# A nanobody interface on HipA N-terminal subdomain 1

A methionine near the end of the target chain offers a binder both a flexible hydrophobic side chain and a backbone available for hydrogen bonding. The target is a bacterial HipA N-terminal subdomain 1 domain-containing protein, and the binder is a nanobody. All structures and binding outcomes here are computational predictions, and none has been measured.

Target: MKQAGIFVNDVFCGILTEDEEGFHFAYDKSYLERKDAAPVSPTMPLTQRQYDKEMMFPVFDGLIPEGWLLDIASSSWKINPRDRMSLLMACCKDCIGNISVKPMSHE

Starting nanobody: EVQLVESGGGVVQPGGSLRLSCVASRITVRKRMMAWYRQTPGNQRDWLATIDVDADTNYADSVKGRFTVSRDNAKNTVYLQMNSLRPEDTALYYCRDVIDDYWGQGTLVTVSS

In silico complex, binder last:
Amino acid sequence: MKQAGIFVNDVFCGILTEDEEGFHFAYDKSYLERKDAAPVSPTMPLTQRQYDKEMMFPVFDGLIPEGWLLDIASSSWKINPRDRMSLLMACCKDCIGNISVKPMSHE
Amino acid sequence: EVQLVESGGGVVQPGGSLRLSCVASRITVRKRMMAWYRQTPGNQRDWLATIDVDADTNYADSVKGRFTVSRDNAKNTVYLQMNSLRPEDTALYYCRDVIDDYWGQGTLVTVSS
Repeated sequence: MKQAGIFVNDVFCGILTEDEEGFHFAYDKSYLERKDAAPVSPTMPLTQRQYDKEMMFPVFDGLIPEGWLLDIASSSWKINPRDRMSLLMACCKDCIGNISVKPMSHE
Repeated sequence: EVQLVESGGGVVQPGGSLRLSCVASRITVRKRMMAWYRQTPGNQRDWLATIDVDADTNYADSVKGRFTVSRDNAKNTVYLQMNSLRPEDTALYYCRDVIDDYWGQGTLVTVSS
């Protein structure tokens, strides 16, 4: 199981989880009550707290570099390019756009 | 099993400072995303600050520039340094281990003239 903290405009937004059943995103309860809260994606509105998919959510997957940049990143960190969760946590600590992804634990 | 124990709350005048501590047991704070929240009566807990495993920090706009989260890995302790305190900062302050959703008991901060 892998977990990452999702920040929107530097505000803690929620937790992204990968497990045996796929990918899960849950908004933090405090985030849902903010008057200025923006949904992480138009397809993941604040009217629903939790979302589940078999594959990585498009909004997060789109943050991962593609092409030759991905080849360099994966070879430098020795991360399988199919491991989208690990790539996301390695590549997206510094914001591109308004979303940043931060690791929640080190083993 | 896991325990988070907050301390350092008290009564302070507006403009004053306090440093809150969160001592952890059965987890290593350096290896976890840790957070501070606060709660006023009749309201849900509000997120204030987070320190991640890489020591990067994030703050709610209401406290940015006034509050600083830090940690002392040798003491397994997370701190919240609160400066320029205002009456609206009066609340019960909680420490949270975000990944396992553990919370401390809270420490009360009262800002009153």

Numbering is sequential along each chain rather than by an antibody scheme. Initially, the nanobody's CDR1 and CDR3 meet target Met104, CDR2 reaches target Phe7, Lys93 and Lys102, and the framework lies against target Phe12 and Asp28. Each round makes substitutions in the incumbent, the best nanobody so far.

## CDR3 and the target methionine

Val98→Tyr, in CDR3, is predicted to bind better and becomes the incumbent. Like valine, tyrosine packs against target Phe12 and Met104, while binder Asp52 gains a salt bridge to target Lys102. The larger ring may cover this hydrophobic patch more fully, but unchanged partners leave the cause uncertain.

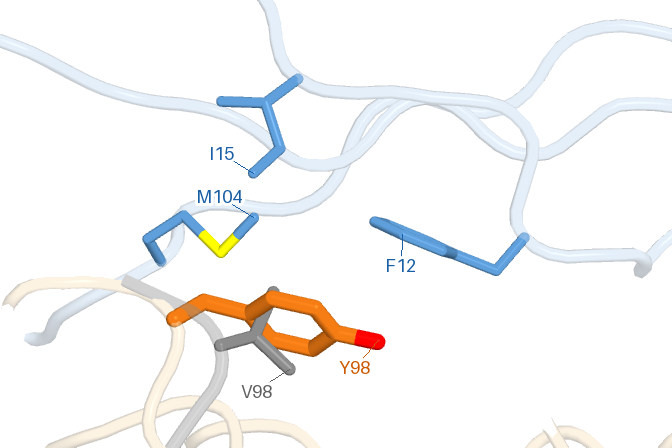
Val98→Tyr beside target Phe12, Ile15 and Met104, with the old side chain gray, the new one orange and target residues blue. Only one of the repeated predictions is pictured each time, with dashes for its possible hydrogen bonds; some don't hold up in repeat predictions, and the text doesn't count them.

The neighboring Ile99→Asn boosts predicted affinity and is carried forward. Isoleucine rests on target Met104 and Ser105; asparagine keeps the methionine contact and hydrogen bonds to its backbone. An amide plausibly suits this exposed main chain, although binder Lys31 and Met33 lose their own backbone bonds to the target.

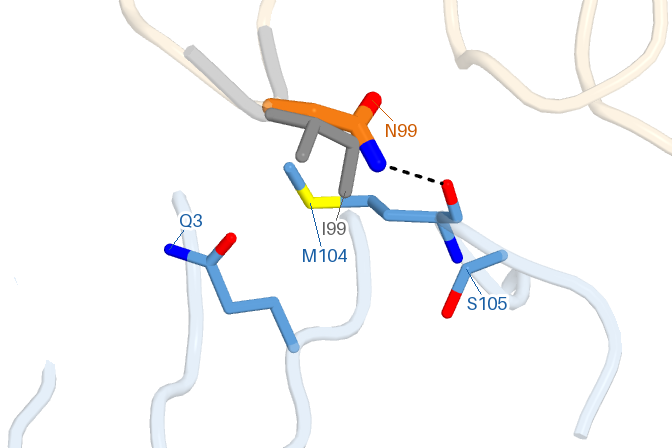
Ile99→Asn with target Gln3, Met104 and Ser105.

## CDR2 and the target lysines

Asp52→Asn/Ala55→Gly brings a predicted decline from the incumbent and is dropped. Position 52 exchanges a salt bridge with target Lys93 for packing on Lys102 and a hydrogen bond to the Pro103 backbone. Position 55 has no lasting contact either way. Lost charge or a more flexible glycine loop could be responsible.

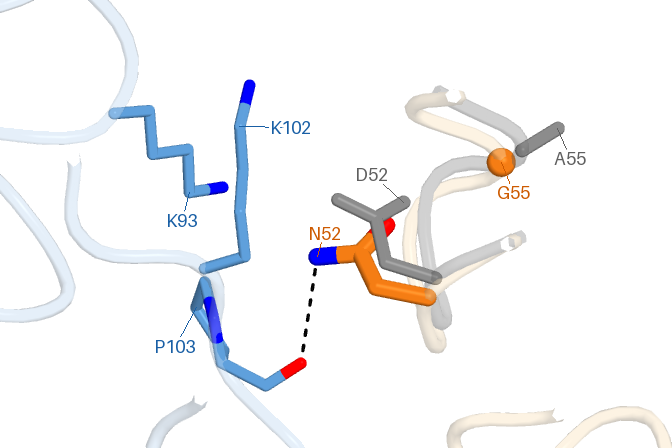
Asp52→Asn/Ala55→Gly with target Lys93, Lys102 and Pro103.

Asp54→Tyr ties with the incumbent in predicted binding and is not retained. The salt bridge to target Lys93 gives way to packing against Lys93, Pro103 and His106, and binder Asp52 also loses its bridge. Aromatic contact apparently compensates for the missing charge pairs.

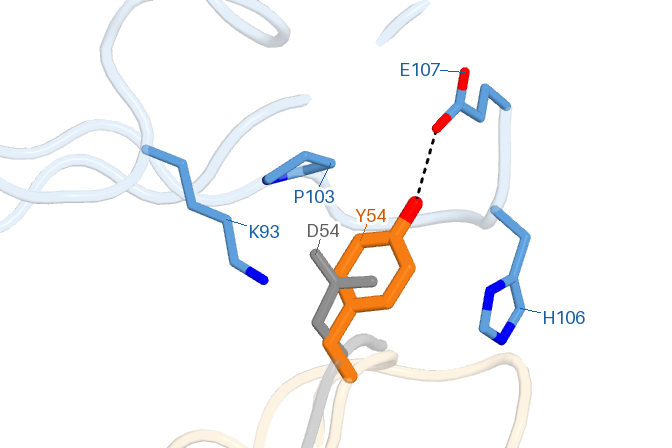
Asp54→Tyr among target Lys93, Pro103, His106 and Glu107.

The Asp54→Glu/Asn58→Thr variant is expected to perform worse than the incumbent. Glutamate preserves the bridge to target Lys93. Binder Asn58, however, packs on target Phe7 and hydrogen bonds to Lys102 and the Asp10 backbone, whereas threonine only grazes the latter two. Framework Tyr37 also loses target Asp28. Threonine is the likelier cause, though it is not isolated.

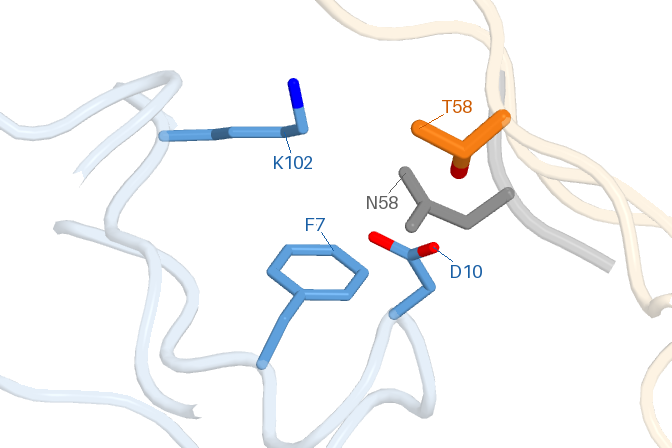
Asn58→Thr with target Phe7, Asp10 and Lys102.

Weaker binding is computed for Lys31→Leu/Asn58→Tyr. Position 31, in CDR1, remains marginal to the interface. Tyr58 lies against target Lys93 and Lys102 but supplies neither of asparagine's hydrogen bonds, and binder Tyr37 again leaves target Asp28. The bulky ring may displace the nanobody.

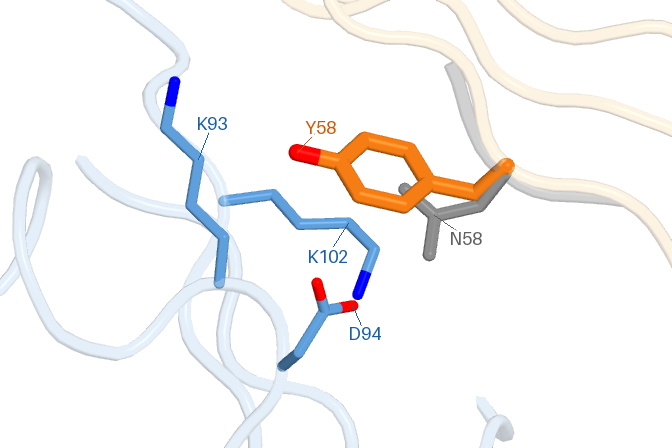
Asn58→Tyr near target Lys93, Asp94 and Lys102, with the old binder superimposed on the new pose.

## The CDR1 rim and the base of CDR3

For Arg30→Met, the predicted verdict is neutral, and the incumbent stands. Neither side chain at this CDR1 position holds a consistent target contact, which probably explains why the charge is dispensable.

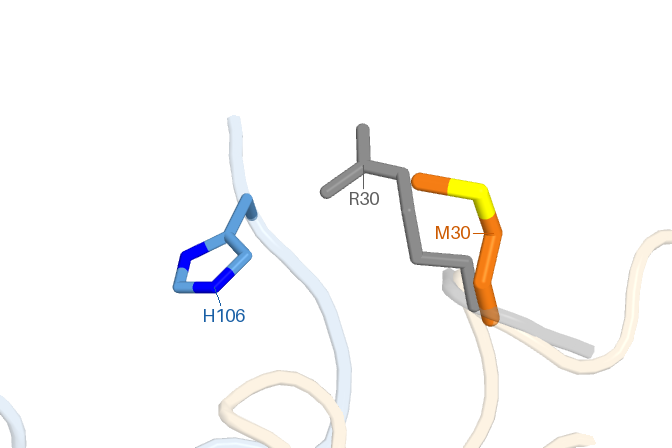
Arg30→Met near target His106.

Arg96→Tyr compromises predicted affinity and is discarded. At the base of CDR3, arginine forms a salt bridge with target Asp28, whereas tyrosine finds no stable partner. This acidic part of the target appears to need a long, positively charged side chain opposite it.

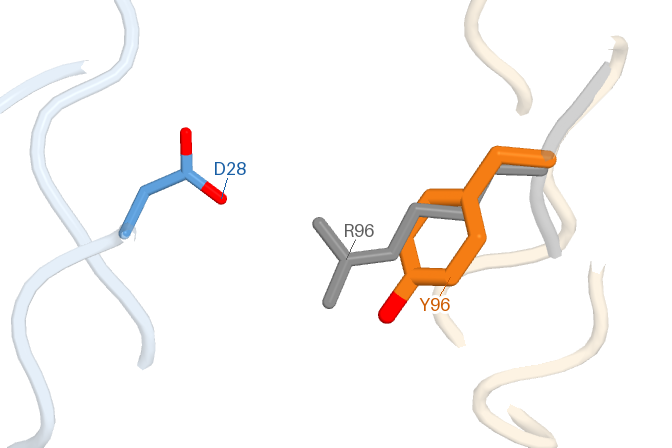
Arg96→Tyr opposite target Asp28.

Arg32→His shows no predicted departure from the incumbent and is left aside. Both residues merely brush target Met104 from CDR1, so little seems to depend on the choice.

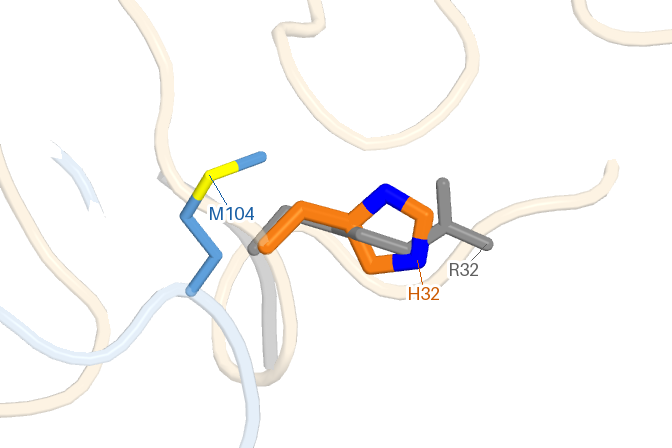
Arg32→His beside target Met104.

## The phenylalanine surfaces and their flanks

With Asn58→Asp, the predicted advantage goes to the incumbent by a wide margin. Aspartate forms a salt bridge with target Lys102 but gives up the Phe7 packing and the bond to the Asp10 backbone, and binder Tyr37 loses target Asp28. Although similar in shape to asparagine, a carboxylate cannot donate hydrogen bonds and may be repelled by target Asp10.

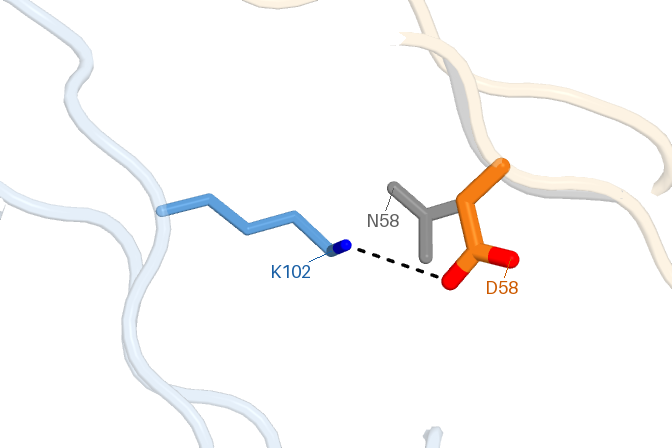
Asn58→Asp beside target Lys102, with the old binder superimposed on the new pose.

The Arg30→Asn/Tyr98→Val variant is modelled on par with the incumbent and is not adopted. Position 30 still makes no stable contact. Tyrosine now lies on target Phe12 and Ile15, and valine reaches both as well as Met104. With binder Asn99 present, the ring favored in the first round appears unnecessary.

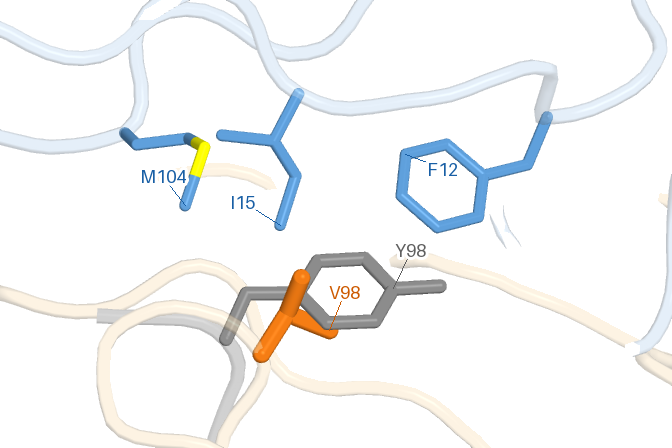
Tyr98→Val against target Phe12, Ile15 and Met104.

Tighter binding is computed for Asp52→Asn/Tyr98→Leu, which becomes the incumbent. Asn52 trades the bridge to target Lys93 for a hydrogen bond to the Pro103 backbone. Leucine keeps target Phe12 but loses Ile15, and binder Asn58 loses its bond to the target Asp10 backbone. These contacts do not readily explain the gain, and neither substitution can be credited alone. Asn52 is evidently tolerable, which casts suspicion on Gly55 in the earlier pairing.

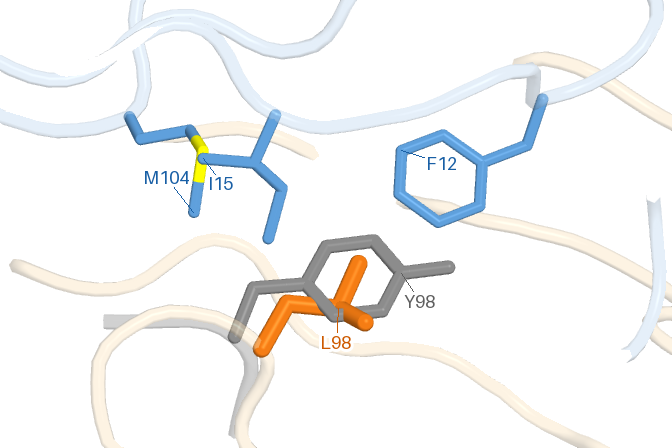
Tyr98→Leu against target Phe12, Ile15 and Met104.

Asn52→Asp/Asp54→Trp is predicted to be neutral, so the incumbent stays. Position 52 loses its bond to the target Pro103 backbone. Tryptophan packs on target Lys93 and His106, replacing aspartate's salt bridge and hydrogen bond to them, while binder Arg30 and Val53 gain bonds to His106. These exchanges may roughly cancel.

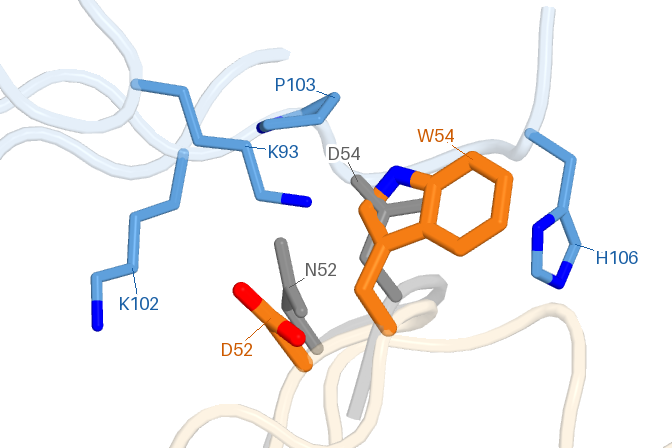
Asn52→Asp/Asp54→Trp with target Lys93, Lys102, Pro103 and His106.

Asn58→Thr/Asn99→Thr sharply reduces predicted affinity and is dropped. Thr58 retains packing on target Phe7 and adds Asp10. Thr99 only skims target Gln3 and Met104, losing asparagine's backbone bond, and framework Trp47 loses its bond to target Ser30. The shorter reach at 99 plausibly contributes, but Thr58 has also appeared in an unfavorable pair.

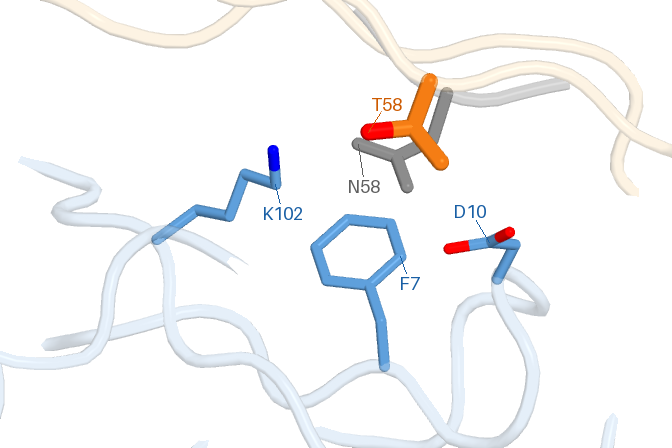
Asn58→Thr with target Phe7, Asp10 and Lys102.

Asp56→Ala/Asn58→Glu also brings a steep predicted decline. Alanine removes faint CDR2 contacts with target Lys93 and Lys102. Glu58 leaves target Phe7 and pairs with Lys102, but brings its charge close to Asp10. Repulsion is a likely explanation, consistent with the aspartate result, although alanine may share the cost.

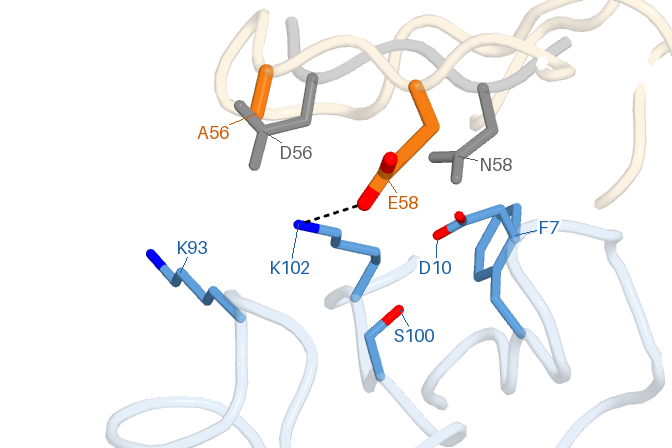
Asp56→Ala/Asn58→Glu with target Phe7, Asp10, Lys93, Ser100 and Lys102.

## CDR contacts around target Asp10 and Met104

Tyr59→Ser/Leu98→Val yields a predicted tie and is not retained. Position 59, in CDR2, makes only glancing contact with target Asp10 in either form. Valine extends leucine's contact with target Phe12 to Ile15 and Met104 without apparent benefit, suggesting that the patch accepts several hydrophobic shapes.

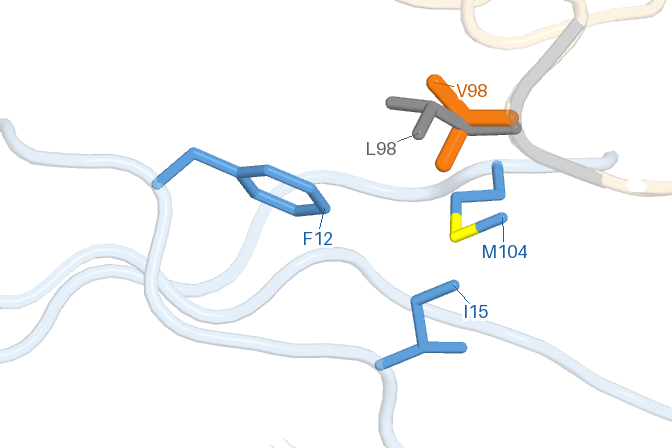
Leu98→Val against target Phe12, Ile15 and Met104.

The Lys31→Ala variant is expected to perform on par with the incumbent, which is kept. Both residues sit at the fringe of target Met104 and Ser105, so the lysine side chain seems to contribute little.

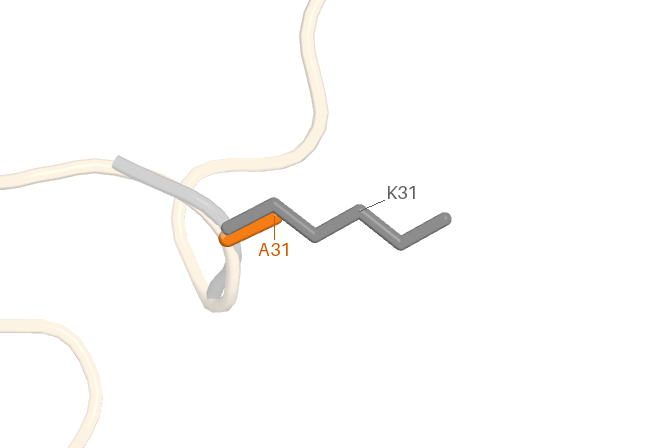
Lys31→Ala, with no target residue close enough to be drawn.

## What the target favors

The best design carries Asp52→Asn/Val98→Leu/Ile99→Asn. Its interface is modelled with confidence, and its predicted binding is far better than that of the starting nanobody.

Final nanobody: EVQLVESGGGVVQPGGSLRLSCVASRITVRKRMMAWYRQTPGNQRDWLATINVDADTNYADSVKGRFTVSRDNAKNTVYLQMNSLRPEDTALYYCRDLNDDYWGQGTLVTVSS

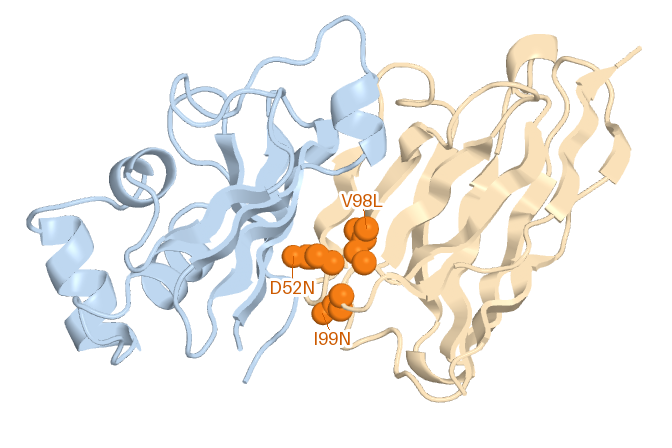
The final complex, with the target pale blue, the binder pale orange and side chains that differ from the start as orange spheres.

The predictions favor an asparagine at binder position 99 to bond to the target Met104 backbone, an arginine at 96 to pair with target Asp28, and a hydrophobic residue at 98 over target Phe12. Leucine at 98 is favored together with Asn52, which bonds to the target Pro103 backbone. Position 58, over target Phe7, prefers its neutral asparagine: every variant replacing it fares worse, although only aspartate is tested alone.

Binder Met33 and Thr50 on target Phe7, Tyr37 on target Asp28, Gln44 on target Glu33, Trp47 on target Val11 and Phe12, and Val53 along target Pro103 to His106 complete the interface but are never varied. Binder position 54 accepts an acid or an aromatic ring against target Lys93, and positions 30 to 32 appear permissive.

The predictions argue most clearly against a negative charge at binder position 58, even with a salt bridge to target Lys102, and against giving up the Arg96 salt bridge or the Asn99 backbone bond.